# Tuning a minibinder against dihydroanticapsin dehydrogenase

The starting design was a 90-residue minibinder with four helices, modelled against a bacterial dihydroanticapsin dehydrogenase. All structures and outcomes described here were computed predictions, untested by experiment.

Target sequence: MKRLKEKVALVTGAASGIGYATAVSMWKEGAKIIALDVNESELGKLKTSLSDRITAICCDVGKSEQVASAVNAGVMEYEGLHIICNCAGIAKAEPFLEMTNENWERTVAVNMSSVYYVCQSGIPYMKQSGGGSIINCGSIASVVAETDLAAYCASKAGVLALTKVIAIEHAKDKIRANCICPGMTDTPMAEPYYEAYGGKAAYMEEITDWQPLGLGRPEQIASIAVFLASEDSGMMTGSAVMADGGFTAM

Starting binder sequence: GRRRSLLRRMGASRRTRHRVHAVLMAMPYSDYDEEDNVNDPNLTPEERARRRARRRERLRRLLRRILAGVPDDDFDAWFDRVADAIQAAQ

Backbone model:
Amino acid sequence: MKRLKEKVALVTGAASGIGYATAVSMWKEGAKIIALDVNESELGKLKTSLSDRITAICCDVGKSEQVASAVNAGVMEYEGLHIICNCAGIAKAEPFLEMTNENWERTVAVNMSSVYYVCQSGIPYMKQSGGGSIINCGSIASVVAETDLAAYCASKAGVLALTKVIAIEHAKDKIRANCICPGMTDTPMAEPYYEAYGGKAAYMEEITDWQPLGLGRPEQIASIAVFLASEDSGMMTGSAVMADGGFTAM
Amino acid sequence: GRRRSLLRRMGASRRTRHRVHAVLMAMPYSDYDEEDNVNDPNLTPEERARRRARRRERLRRLLRRILAGVPDDDFDAWFDRVADAIQAAQ
Repeated sequence: MKRLKEKVALVTGAASGIGYATAVSMWKEGAKIIALDVNESELGKLKTSLSDRITAICCDVGKSEQVASAVNAGVMEYEGLHIICNCAGIAKAEPFLEMTNENWERTVAVNMSSVYYVCQSGIPYMKQSGGGSIINCGSIASVVAETDLAAYCASKAGVLALTKVIAIEHAKDKIRANCICPGMTDTPMAEPYYEAYGGKAAYMEEITDWQPLGLGRPEQIASIAVFLASEDSGMMTGSAVMADGGFTAM
Repeated sequence: GRRRSLLRRMGASRRTRHRVHAVLMAMPYSDYDEEDNVNDPNLTPEERARRRARRRERLRRLLRRILAGVPDDDFDAWFDRVADAIQAAQ
């Protein structure tokens, strides 16, 4: 069954990771995809892989003018907007007293300001389309802290706060807004992590100590995004949805 | 018992091992990070090598601090192995 048939979904960070998995999963459920990322080459691969019902637009979501232009272009292509998935994000570890203003400002712009820019541009179109669902990619860092990640934690806590504001303010417009908070999630680039611990088995043992269900997969997060985009989650708005393998339950 | 990780055998506490993981997860270059992007197609080979060396040195300094209790020889051997694996995966 196609759970998102006829829906237009805008996905940021669509060229990799959770954003990529979300774009693919929503496309498989029948959605038309507006895919945004700064990596033009990887966006091209995504567009070629899906071939139809996808429009790929190169966009730096930390830049408000680029966001406004990209949202408008994508909406004009499919004549509507029902779903926004804000999955773009970066992290760059620095001790607090050594953090540069550039790292702080860029992390805040990409992780948090982008959610504001995309939603501010997109919500008017969602209202014209009869409402919809906004899914923001937070983190366990939205609710707990990590050393050496001050800008990341501040930005992800801010995403959760923005989610709640949007949810309350736009419920009358039939728009729900929720924040997925993933824990440690597997990537194709995990092999260096294995080596730091002396091999894959040792690494997996370490992760289970912190996250009882082990590493998440991007597709598991994407499945939650599909649920939050669908009518099955009709009573959920303003929520922090922990998808962290039990990390924060301890 | 349980298999003991290399970091645990080097004397790193659970909290220290978690801090190492957080740094490694947050040290990948990003397409949004213009100064540290080693995959920029417009870089000369010399510019790319300089950026790779700078990123490696930044990672060494950060991890050396987190693993301050580990003897230098153990740290250096461990770090070179990790940094080489990161570079090979790029």

The binder's helix 2 lay across an aromatic patch formed by target Y193, Y197, Y203 and W210, while arginines near the start of the binder paired with target E205, E206 and D209. The loop after helix 2 reached target I90, K92 and R106. Helix 3 ran beside the target's K92–E98 stretch, and helix 4 covered target P192, E195 and A196. Each mutant was compared with the parent sequence, meaning the best binder up to that point.

1. Per the model, M25→V in helix 2 moved binding neither up nor down. Methionine had rested against target Y193, and the shorter valine did too, suggesting that either hydrophobic side chain could serve. The parent sequence kept M25.

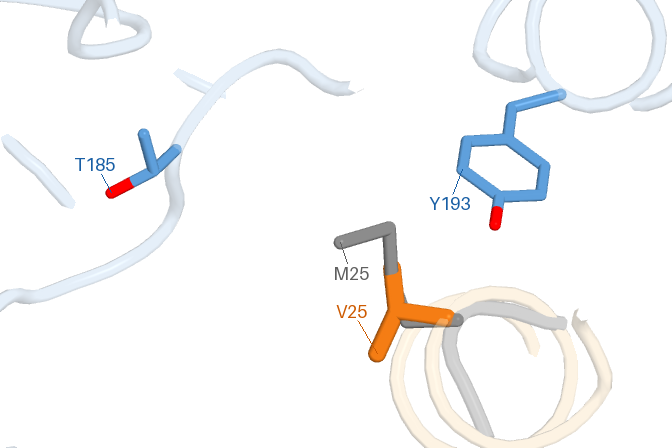
M25→V beside target T185 and Y193, with the old side chain gray, the new one orange and target residues blue. The close-ups each come from a single predicted structure, whose polar contacts are dashed; some don't hold up in repeat predictions, and the text doesn't count them.

2. V82→Y in helix 4 compromised predicted affinity and was dropped. Valine had touched target A196, and tyrosine reached Y193 as well. Elsewhere, binder R17 gained a salt bridge to target D209 but lost its backbone hydrogen bond to Y197, and binder A26 left target A93. The bulky ring may have shifted how helix 2 sat.

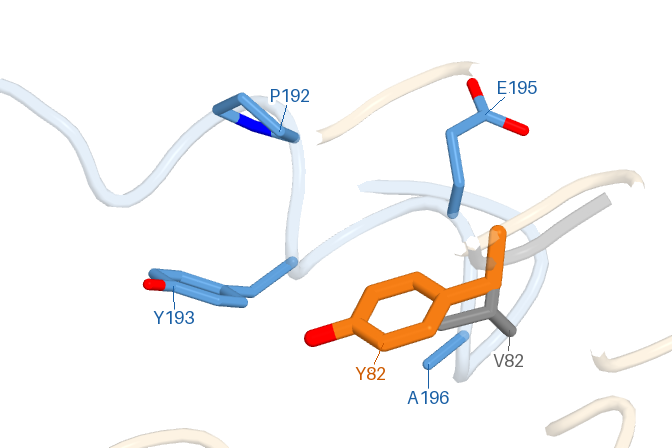
V82→Y with target P192, Y193, E195 and A196.

3. For R14→V in helix 2 together with V82→Y, the computed verdict on binding was unfavorable. V14 stayed against target D209 but could not form arginine's salt bridge, while Y82 met target P192, E195 and A196. Because the tyrosine had already fared poorly alone, the cost of R14→V, if any, remained unclear. Neither was kept.

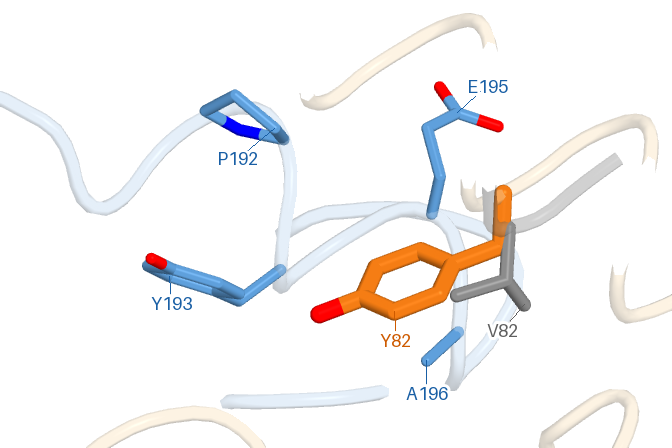
V82→Y in the double mutant, with target P192, Y193, E195 and A196.

4. The predicted effect of R17→V, in helix 2, on binding was neutral. Valine gave up the salt bridge to target E206 and the backbone hydrogen bond to Y197, instead nestling among target Y197, E206 and W210. New nonpolar contact plausibly offset the lost polar bonds. R17 stayed.

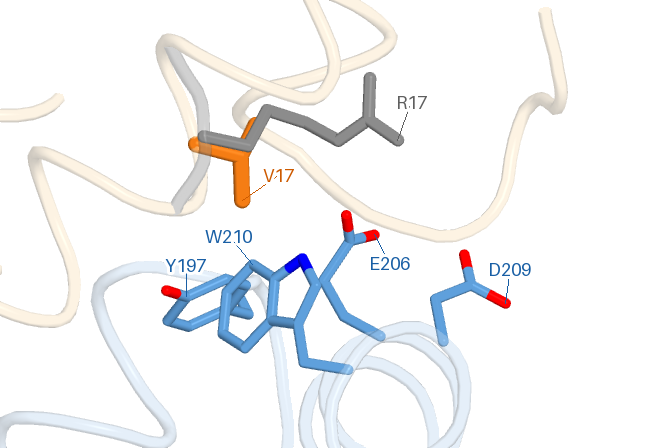
R17→V with target Y197, E206, D209 and W210.

5. Modeling suggested that with L62→W, in helix 3, the binder lost affinity. Leucine had sat against target A93 and P95, whereas tryptophan met E94 and P95, and binder S30 lost touch with target I90. The large indole perhaps fitted this target loop less well, and L62 was retained.

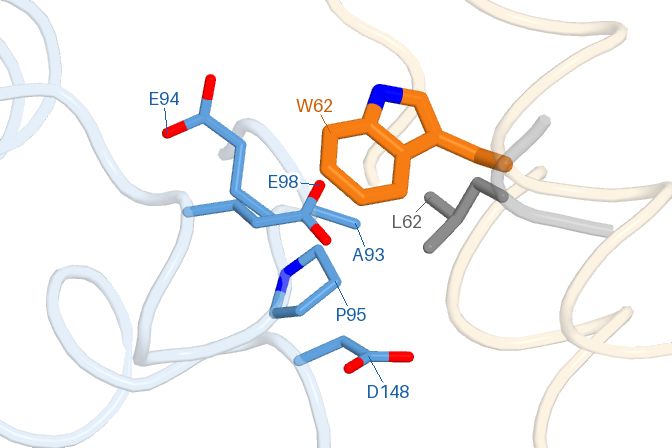
L62→W with target A93, E94, P95, E98 and D148.

6. Predicted affinity for the R17→L mutant stayed about the same. Leucine lost the salt bridge but lay against target Y197 and E206 and preserved the backbone hydrogen bond to Y197. As with valine, the charge at this position appeared replaceable, though without benefit, so the parent sequence stood.

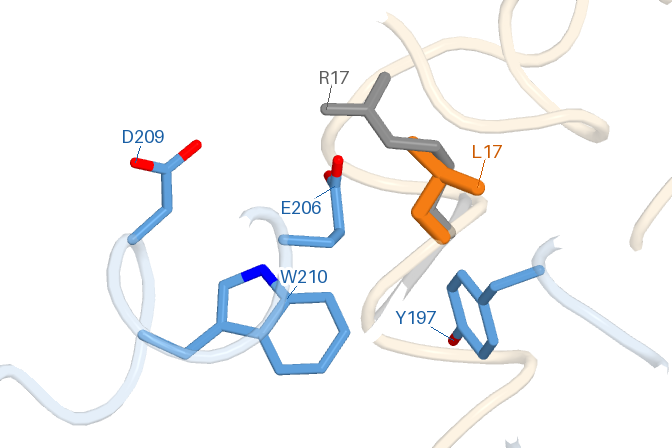
R17→L with target Y197, E206, D209 and W210.

7. In the model, R2→L in the binder's N-terminal loop left binding essentially where it was. The salt bridge to target E205 vanished, and leucine found no lasting partner. Ion pairs on flexible chain ends often contribute little, which may have applied here. The substitution was not adopted.

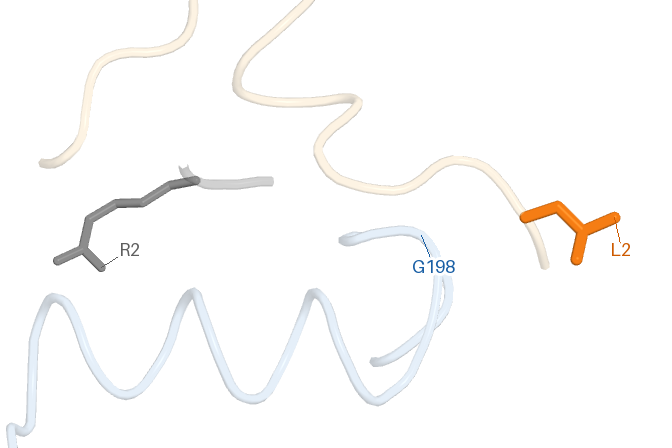
R2→L near target G198, with the old binder laid onto the new pose.

8. H18→R in helix 2 improved predicted affinity. Histidine had touched only target W210. Arginine kept that contact, reached target F247 and formed a salt bridge with E146. Its long side chain probably suited a site where it could lie along aromatic rings and end at a carboxylate. This mutant became the parent sequence.

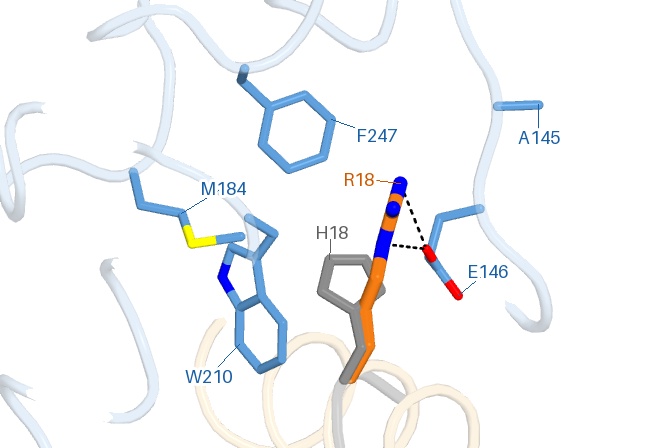
H18→R with target A145, E146, M184, W210 and F247.

9. For D33→F, in the loop after helix 2, the modelled binding verdict was favorable. Aspartate had offered only a salt bridge to target K92, whereas phenylalanine settled against target I90, A91, K92, N103 and R106. Lysine and arginine have long hydrocarbon stems, so a site that looks charged can still welcome a ring, and that burial likely outweighed the lost ion pair. F33 was carried forward alongside R18.

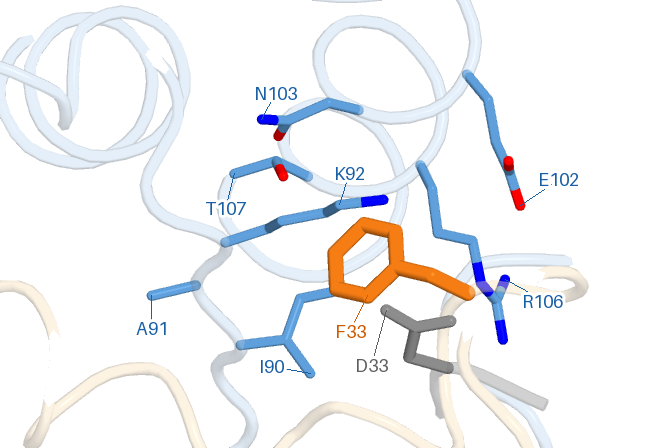
D33→F with target I90, A91, K92, E102, N103, R106 and T107.

10. The effect of W78→D, in helix 4, on predicted binding was severely detrimental. Tryptophan had covered target A196 and hydrogen-bonded to its backbone, while aspartate made no stable contact. Binder L6 in helix 1 also lost its hold on target Y197 and G198, suggesting that the indole supported a wider stretch of interface than it touched. W78 was retained.

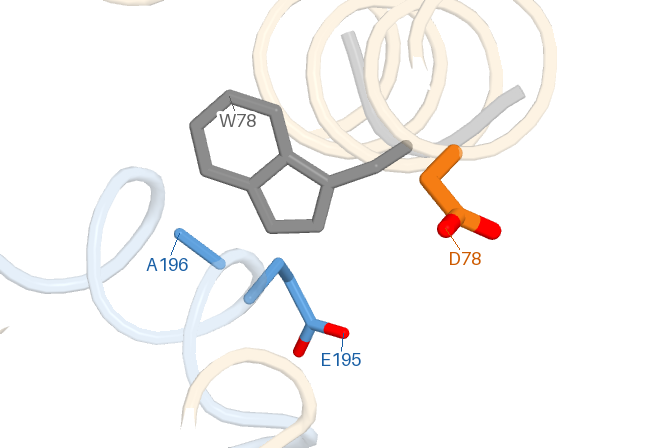
W78→D with target E195 and A196.

11. Modeling indicated that Y32→D, next to binder F33, cost the binder affinity. Tyrosine had contacted target V38 and I90 and made a backbone hydrogen bond to R106. Aspartate kept I90 and formed a salt bridge with R106 but lost V38, while binder H21 and M25 lost contacts with target Y193. The new ion pair apparently did not repay these losses, and the mutant was set aside.

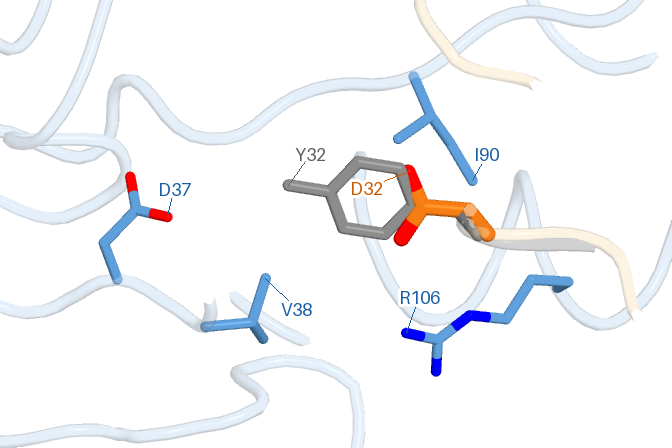
Y32→D with target D37, V38, I90 and R106.

12. Predicted affinity went down with A26→D in helix 2. Alanine had fitted against target A91 and K92. Aspartate shifted toward K92 and A93, hydrogen-bonding to the latter's backbone, while binder F33 left target N103 and binder E35 lost its salt bridge to target K92. A larger, charged group may have unsettled the neighboring binder loop. A26 stayed.

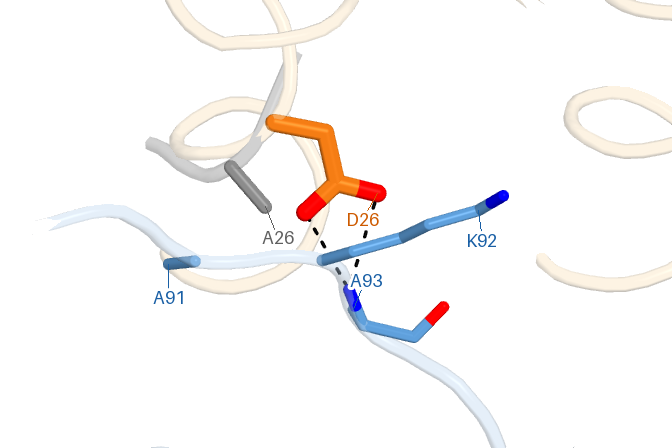
A26→D with target A91, K92 and A93.

13. Per the model, M27→D at the end of helix 2, combined with Y32→A, moved binding upward. Methionine had made no sustained target contact, but aspartate lay against target Y193 and hydrogen-bonded to it. A32 kept only the contact with target I90. Nearby, binder L24, P28 and Y29 gained contacts with target Y197, Y193 and M189, respectively. Neither substitution was tested alone, so the credit could not be divided. Both entered the parent sequence.

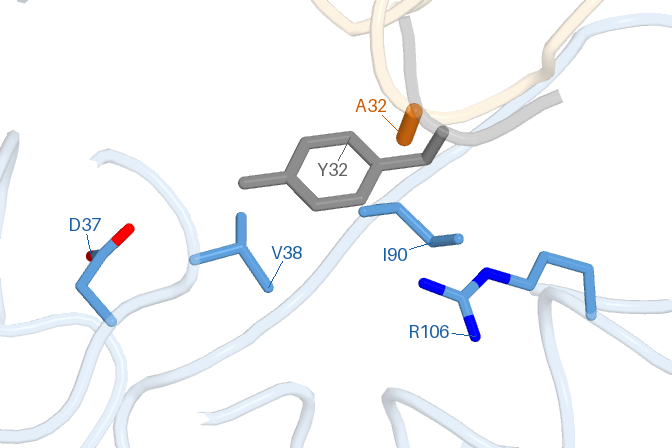
Y32→A with target D37, V38, I90 and R106.

14. Q87→A in helix 4 left predicted affinity unaltered. Neither side chain engaged the target consistently, which probably explained the indifference. The parent sequence kept Q87.

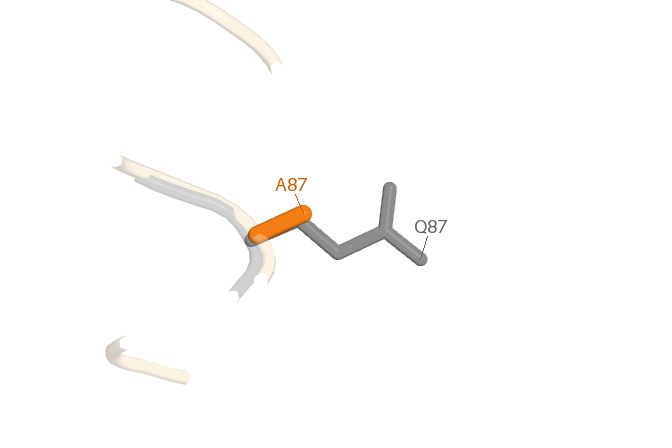
Q87→A, with no target residue close enough to be drawn.

15. For D27→F, the computed verdict on binding was unfavorable. Phenylalanine only grazed target Y193 and could not replace aspartate's hydrogen bond. Binder R55 also lost its hydrogen bond to that tyrosine, and binder L24 left target Y197. A polar network around the tyrosine seemed to matter, and D27 stayed.

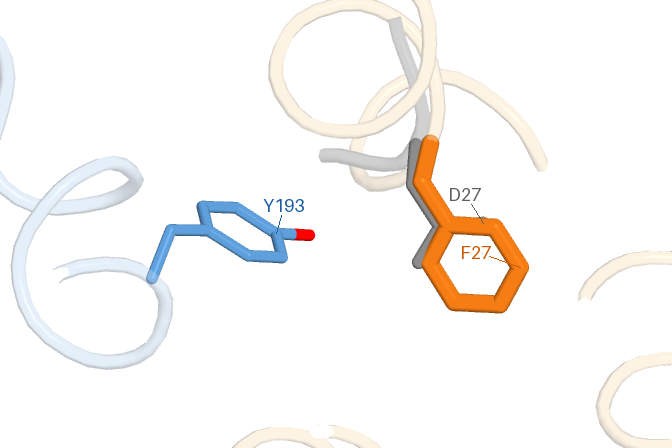
D27→F with target Y193.

16. The predicted effect of D27→I on binding was detrimental. Isoleucine touched target M189 instead of Y193, and binder L24 again left target Y197. Both hydrophobic replacements thus fared worse, supporting the inference that this position benefited from a hydrogen-bond acceptor. D27 was retained.

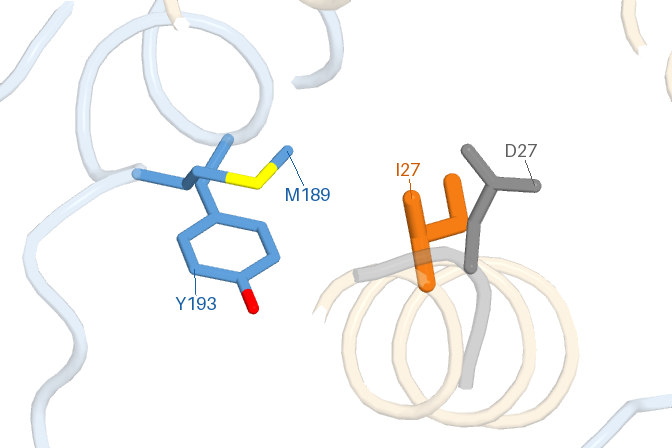
D27→I with target M189 and Y193.

The best design was mutant 13, which carried H18→R, M27→D, Y32→A and D33→F. It was predicted to bind far better than the starting design, and its interface was modelled with confidence.

Final binder sequence: GRRRSLLRRMGASRRTRRRVHAVLMADPYSDAFEEDNVNDPNLTPEERARRRARRRERLRRLLRRILAGVPDDDFDAWFDRVADAIQAAQ

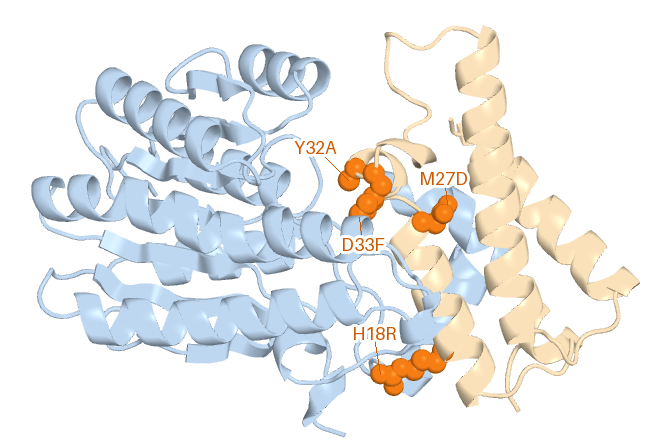
The whole final complex, with the target pale blue, the binder pale orange and side chains that differ from the start as orange spheres.

Against this target, the predictions favored a long, positive side chain at binder position 18, spanning target W210, F247 and E146, and an aromatic ring at 33, against target I90–K92 and R106. They preferred aspartate to phenylalanine or isoleucine at 27, beside target Y193, and strongly preferred tryptophan to aspartate at 78, over target A196. Binder H21 sat within the aromatic patch but was never varied, while positions 2, 17, 25 and 87 tolerated the substitutions tried.

The predictions argued against enlarging binder L62 or V82 into bulky aromatics, and against aspartate at binder positions 26 and 32, where the best design had alanines. An added salt bridge or hydrogen bond was not enough by itself: the favored side chains appeared to be those that also fitted the surface around their partner.